# Substitutions in a minibinder against a Treponema sensor histidine kinase

The target is a sensor histidine kinase from an unclassified Treponema.

Target sequence: MSYNLAPPDITKNTFASLIANLCTEFKEKSRIDFRISVLEGTDSSFLSEDEALNLYRIVQESFTNVLKHAGAGEVVTLIRNANGSEEKGLYIFISDDGKGFDAEKIDSKNHFGLKGMKKRADLIGAKFTVNSICGDGTQISIFKSAI

Starting binder: PPKGELTIEDKDAILGALMRLRYRLKKGDKAAKELGDKKAAKIAKKARALQRKIINFYFDEKDAKKIEDLFFN

In silico complex, binder last:
């Protein structure tokens, strides 16, 4: 963990509001339309501070990758709880309309910090999925169970 | 889960596919307008109507409204 990075104030803000602020920050420093939808009634209060920080850092790295590599015009973030017969928890979906990449043809396992993001997800027991297609953008899904 | 209900993985896959279609439709709109391709525009309109139906079928009314706002505004 880098001591040069100020952590977000997760004790005074909901996780969703921290991500919304992050979207605003990235939108202001780029020409990319960072959009967020937090579905009504989304509850992230079950997250520990460590869990919230790790999720925040995964999202931050995802946004950094878009700035540096995607050539995207838009990034969409959706945050919701699982409902119905789904396992209870928090679901985060991030999609860009940039270049994408072919995961099957990448020789390096740590392209775009993917190994680091997966490691953070593993530390908190979150499921982390990357779906990227050349010419068709990158999608990242994160699910953290409330149980 | 009850028979016929979708898992979170199923809904993730549906959302992902709908989002990729959304991006392709936006790119297609620009090209169709530049070329005056009215057939392509009509197909895109039908595709968007289908996206709305799918969103409203798989997500609760409040969630569906937020997703529609994200997709179409």
């Amino acid at each position: 963990m880098s001591y040069n990075l100020a952590p977000p104030d997760i004790t005074k803000n909901t996780f969703a509001s921290l991500i919304a602020n992050l979207c605003t920050e990235f939108k202001e420093k780029s020409r990319i339309d960072f959009r967020i939808s937090v579905l009504e009634g989304t509850d992230s209060s079950f997250l520990s501070e460590d869990e919230a920080l790790n999720l925040y850092r995964i999202v931050q790295e995802s946004f950094t990758n878009v700035l540096k590599h995607a050539g995207a015009g838009e990034v969409v973030t959706l945050i919701r709880n699982a409902n119905g017969s789904e396992e209870k928890g928090l679901y985060i979906f991030i999609s860009d309309d940039g270049k994408g990449f072919d995961a099957e043809k990448i020789d390096s396992k740590n392209h775009f910090g993917l190994k680091g993001m997966k490691k953070r997800a593993d530390l908190i027991g979150a499921k982390f999925t990357v779906n990227s297609i050349c010419g068709d953008g990158t999608q990242i899904s994160i699910f953290k169970s409330a149980i | 889960p009850p028979k016929g209900e979708l898992t979170i993985e199923d809904k993730d896959a549906i959302l992902g596919a709908l989002m990729r279609l959304r991006y392709r439709l936006k790119k297609g709109d620009k090209a169709a307008k530049e070329l005056g391709d009215k057939k392509a525009a009509k197909i895109a309109k039908k595709a968007r109507a289908l996206q709305r139906k799918i969103i409203n079928f798989y997500f609760d009314e409040k969630d569906a409204k937020k997703i529609e706002d994200l997709f179409f505004n």

All structures and binding effects here are computed rather than measured, so however reasonable they look, they remain predictions.

## Mutant 1: R20->I, Y23->A, D63->N

On the binder's first helix, R20 hydrogen-bonds to the backbone of target N131, D136 and G137, and Y23 to target S95. On its third, D63 rests against target L39.

Predicted affinity is much lower than for the starting design. I20 and A23 still touch the target but lose those hydrogen bonds, the likely cost, since N63 keeps the old contact.

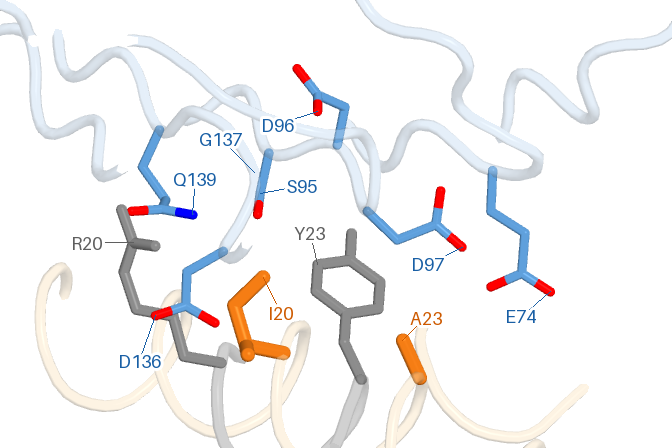
R20->I and Y23->A, with old side chains gray, new ones orange, and target residues including S95, D97 and D136 blue. In every panel, a dashed line is a polar contact in that particular model; some don't hold up in repeat predictions, and the text doesn't count them.

## Mutant 2: D12->K, R24->M, D63->S

In the starting design, D12 hydrogen-bonds to target Y91 and S141, R24 forms a salt bridge with target D136, and D63 touches target L39.

This mutant has far lower predicted affinity. It cannot be placed reliably on the target, so losing the polar pairings of D12 and R24 is only a possible explanation.

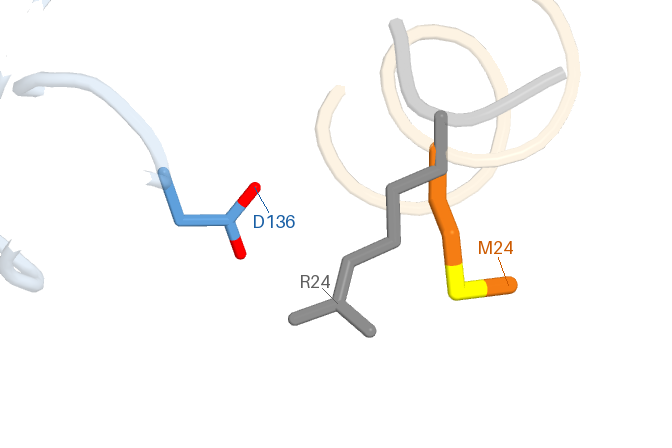
R24->M beside target D136, overlaid on the earlier pose.

## Mutant 3: M19->Q, R20->Q, R24->E

Binder M19 lies on target V76 and F93, a hydrophobic patch on the strands, while R20 and R24 both engage target D136.

The substitutions leave predicted affinity much lower. Q19 gains hydrogen bonds but leaves target F93, Q20 retains only a bond to target D136's backbone, and E24 has no stable partner. The new bonds apparently cannot offset these losses.

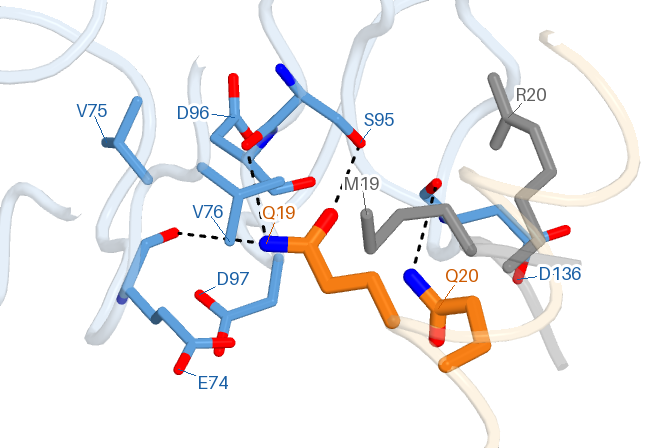
M19->Q and R20->Q with target V76, S95 and D136.

## Mutant 4: P1->V, E5->F, M19->D

In the binder's opening loop, P1 grazes target S85 and E5 hydrogen-bonds to it. M19 covers the hydrophobic patch.

Predicted affinity comes out far lower. V1 and F5 make little or no contact. D19 hydrogen-bonds to target S95 and Q139, but stripping water from a carboxylate beside target F93 is probably expensive.

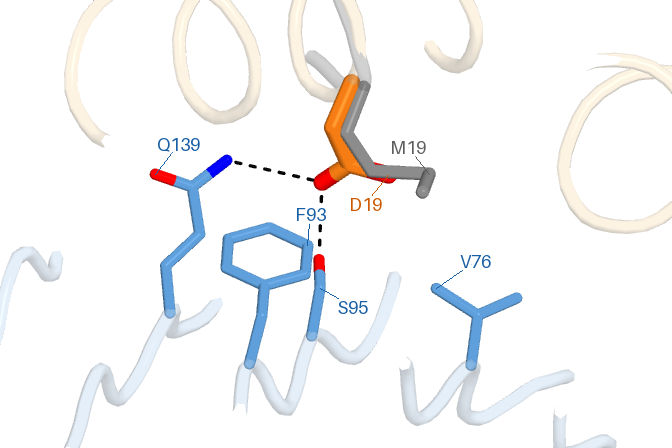
M19->D among target V76, F93, S95 and Q139.

## Mutant 5: R22->K, K66->R, I67->Q

Binder R22 pairs with target E74, close to the like-charged target R35. K66 and I67 both lean on target L39.

Here predicted affinity is lower. K22 preserves the salt bridge, while R66 and Q67 hydrogen-bond to target V38 and S37, respectively. Giving up nonpolar contact with target L39 may be a poor trade.

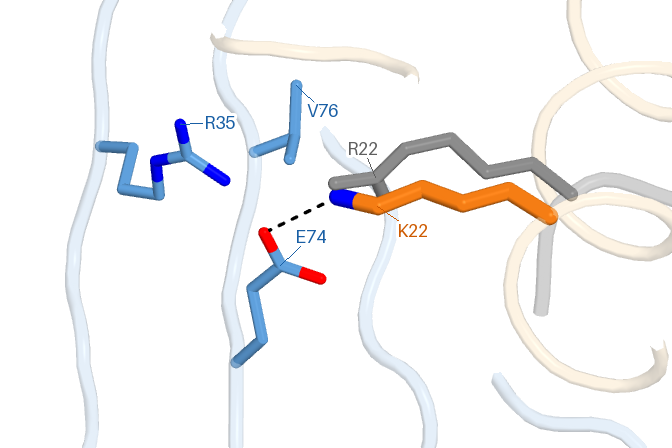
R22->K near target R35, E74 and V76.

## Mutant 6: P2->H, K11->Q, R20->K

Binder P2 brushes target S85, K11 forms a salt bridge with target E86, and R20 holds the target's backbone.

The result is lower predicted affinity. H2 has no lasting contact, and Q11 and K20 only skim the surface. Lysine keeps arginine's charge but loses its hydrogen bonds, suggesting that the site needs the broad guanidinium group, which donates in several directions.

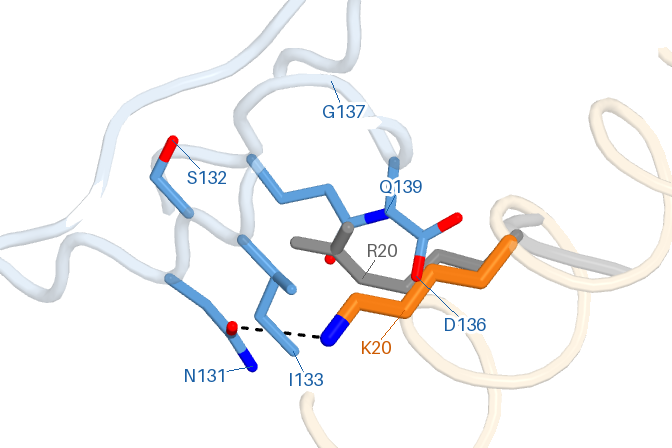
R20->K with target N131, D136, G137 and Q139.

## Mutant 7: P2->E, I8->V, K26->E, D60->N

Binder I8 sits against target E86, Y91 and F143, and K26 pairs with target E74. P2 and D60 make only glancing contacts.

Predicted affinity is substantially lower. The smaller V8 no longer reaches target F143, and E26 puts a negative charge beside target E74; either could contribute. E2 and N60 have no steady partners.

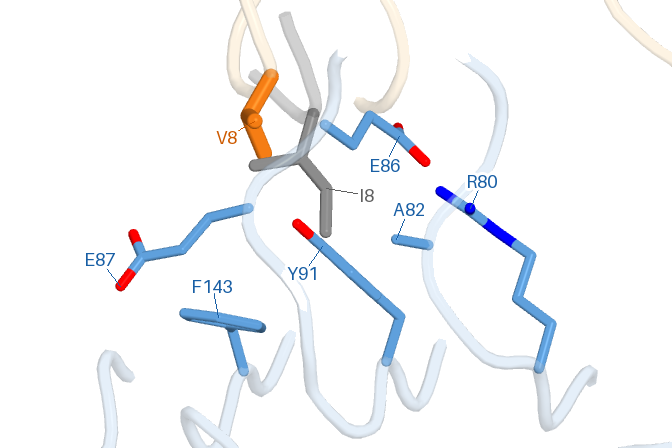
I8->V beside target E86, Y91 and F143.

## Mutant 8: E9->Q, L15->Y, M19->G, K66->Y

Binder E9 pairs with target K127, L15 and M19 share target F93, and K66 touches target L39.

Together these substitutions give much lower predicted affinity. Both tyrosines broaden their contacts, but Q9 loses the salt bridge and G19 leaves the hydrophobic patch. Glycine may also destabilize the helix.

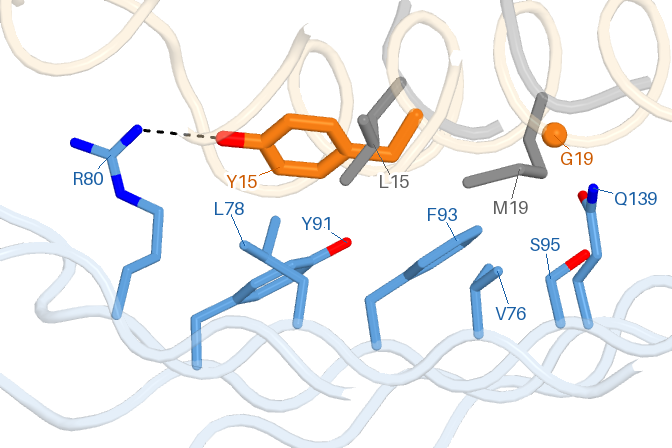
L15->Y and M19->G with target V76, R80, Y91 and F93.

## Mutant 9: L6->F, D12->S, R20->L, K62->L

Binder D12 and R20 supply hydrogen bonds from the first helix. L6 lightly touches target S85 and E86, and K62 meets target E40.

Predicted affinity ends up far lower, and no dependable pose emerges. Leucine's side chain cannot reproduce R20's hydrogen bonds, but there are no contacts to confirm that as the cause.

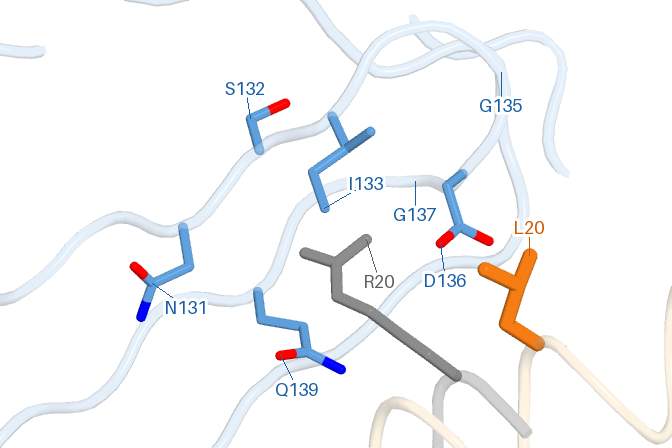
R20->L overlaid on the earlier pose, near target N131, D136 and G137.

## Mutant 10: I8->Y, K11->L, Y23->I, K62->E

Binder I8 and K11 both contact target E86, Y23 hydrogen-bonds to target S95, and K62 lies against target E40.

Predicted affinity is higher, making this the best design so far, and all four substitutions carry forward. Y8 spreads across target G84, Y91, K127 and F143, L11 settles on target R80 and Y91, and the binder's backbone bonds to target N83. This closer fit plausibly outweighs lost polar contacts, though no substitution is isolated. I23 still touches target D97, and E62 target E40.

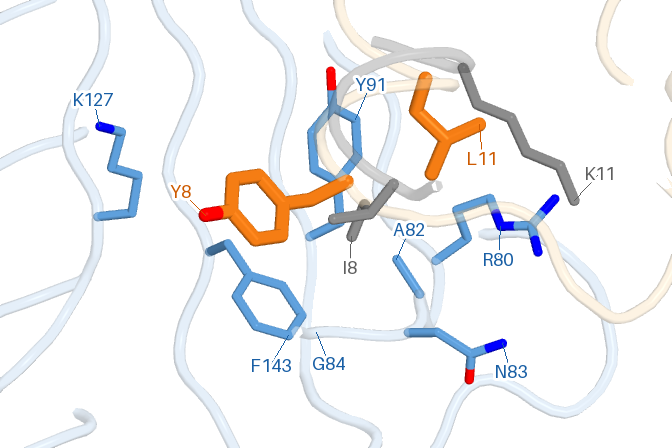
I8->Y and K11->L with target R80, N83, Y91 and F143.

## Mutant 11: Y8->L, E62->K, K66->E, I67->S

In the new best design so far, Y8 lies against target Y91 and F143. E62 touches target E40, K66 forms a salt bridge with it, and I67 contacts target L39 and L78.

This combination has much lower predicted affinity and no trustworthy pose. Smaller side chains at 8 and 67 might weaken packing, and E66 might repel target E40.

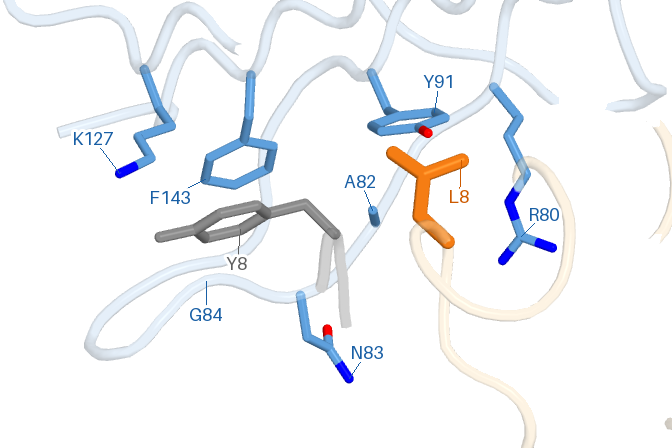
Y8->L overlaid on the earlier pose, beside target Y91, K127 and F143.

## Mutant 12: L11->M, R20->Q, E62->V

Binder L11 rests on target R80 and Y91, R20 bonds to the target's backbone, and E62 meets target E40.

Predicted affinity is far lower. The binder's placement is uncertain, so contacts offer no explanation, although Q20 lost most of arginine's bonds in mutant 3.

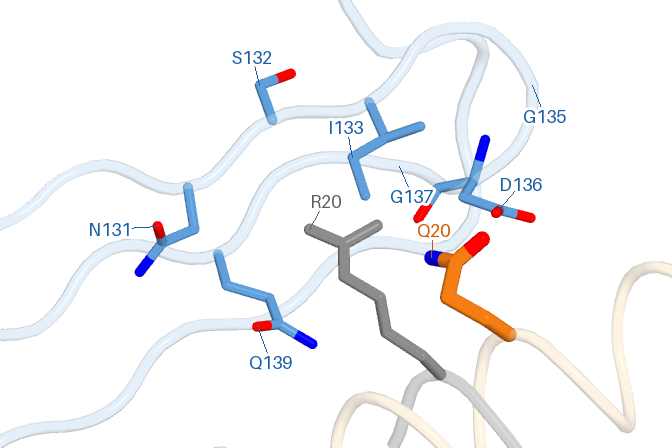
R20->Q overlaid on the earlier pose, with target N131, D136 and G137.

## Mutant 13: L15->P, R20->E, R24->A

Binder L15 covers target L78 and F93, while both arginines engage target D136.

Much lower predicted affinity follows. P15 keeps leucine's partners, but proline probably strains the helix. E20 only grazes target Q139 and A24 loses the salt bridge, which likely loosens the hold around target D136.

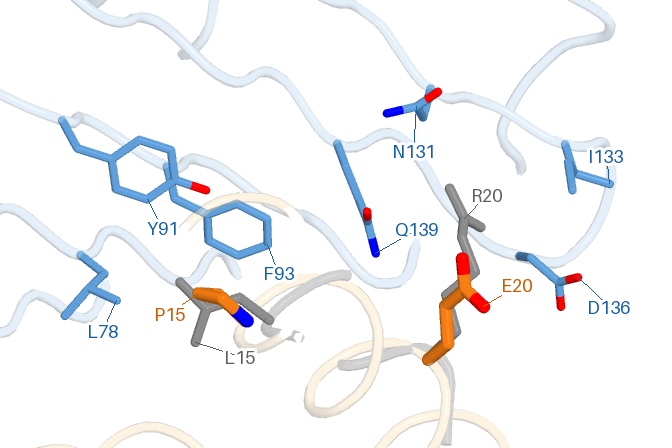
R20->E and L15->P with target L78, F93, D136 and Q139.

## Mutant 14: L11->R, R24->K, E62->R

Binder L11 contacts target R80 and Y91, R24 pairs with target D136, and E62 touches target E40.

Relative to the best design so far, predicted affinity is lower. K24 and R62 keep the same partners, whereas R11 turns toward target N83 and E86. Its new salt bridge may not repay the loss of leucine's packing and nearby backbone bonds.

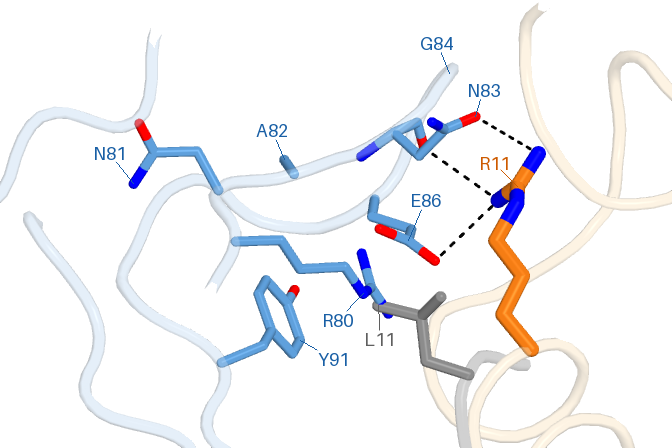
L11->R among target R80, N83, E86 and Y91.

## Mutant 15: E5->Q, L6->H, R20->N

The backbones of binder E5 and L6 hydrogen-bond to target N83, and R20 reaches target N131, D136 and G137.

The mutant's predicted affinity is much lower. Q5 and H6 disengage, and N20 scarcely reaches target N131. Asparagine seems too short here, though the released loop could also matter.

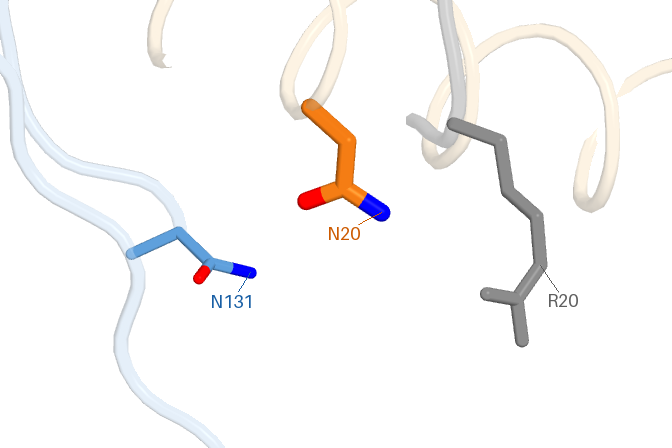
R20->N near target N131, with the old binder overlaid on the new pose.

## Mutant 16: A40->G, L50->A, D60->T

Binder A40 and L50 belong to the second helix, and D60 to a loop. None consistently touches the target.

Predicted affinity is higher, so all three substitutions join the best design so far. The new residues also lack steady target contacts, leaving the gain unexplained by the interface.

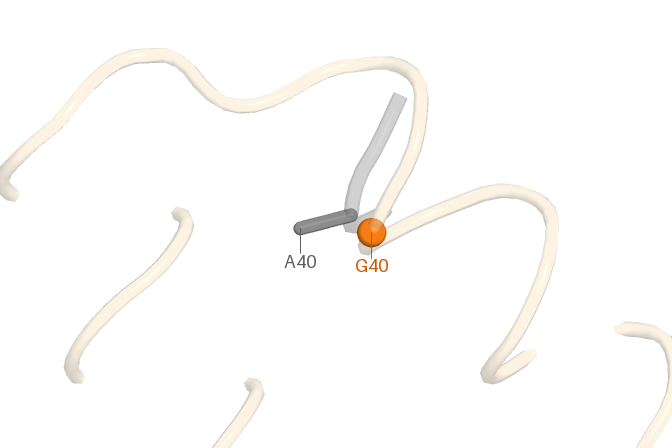
A40->G, with no target residue close enough to draw.

## Mutant 17: L11->K, G16->N, L70->M

Binder L11 now contacts target R80, A82 and Y91. G16's backbone bonds to target Q139, and L70 lies across target R35, S37 and V76.

With these substitutions, predicted affinity is lower. N16 keeps the backbone bond, and M70 shifts its packing from target R35 to L78. K11 pairs with target E86 while the opening loop loses hydrogen bonds, echoing mutant 14 and suggesting that leucine suits this position better.

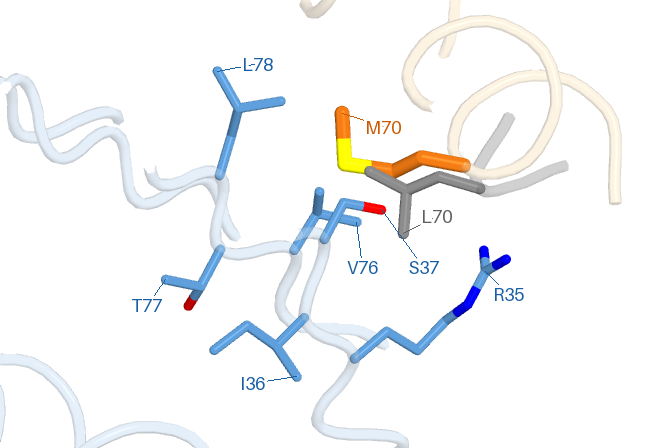
L70->M with target R35, S37, V76 and L78.

## What this target wants from a binder

The best design overall is mutant 16, carrying I8->Y, K11->L, Y23->I, A40->G, L50->A, D60->T and K62->E.

Final sequence: PPKGELTYEDLDAILGALMRLRIRLKKGDKAAKELGDKKGAKIAKKARAAQRKIINFYFTEEDAKKIEDLFFN

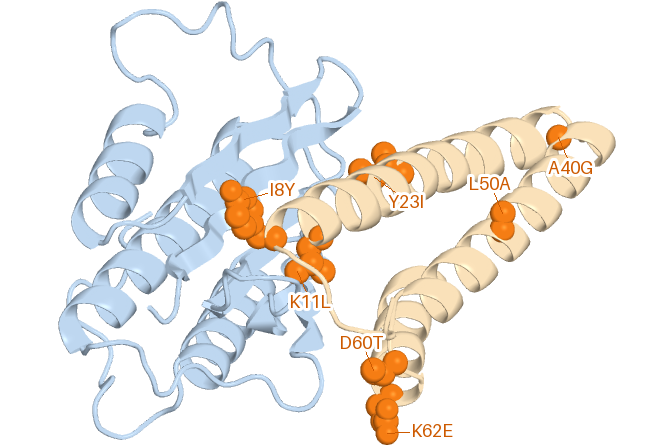
The final complex, with the target pale blue, the binder pale orange and side chains that differ from the start as orange spheres.

Because substitutions always come in groups, individual preferences are inferences. The predictions favor a first helix that covers the target's strands with an aromatic Y8 and hydrophobic L11, L15 and M19. They also favor well-placed polar groups: D12 toward target Y91 and S141, positive residues at 24 and 26 toward target D136 and E74, and especially arginine at 20. Every mutant replacing R20 has lower predicted affinity, even with lysine.

On the third helix, the predictions favor keeping K66 and nonpolar I67 against target L39, with L70 on target V76. They disfavor polar residues or glycine at 19, positive charge in place of L11, proline within the first helix, and acidic side chains facing target E40, E74 or D136.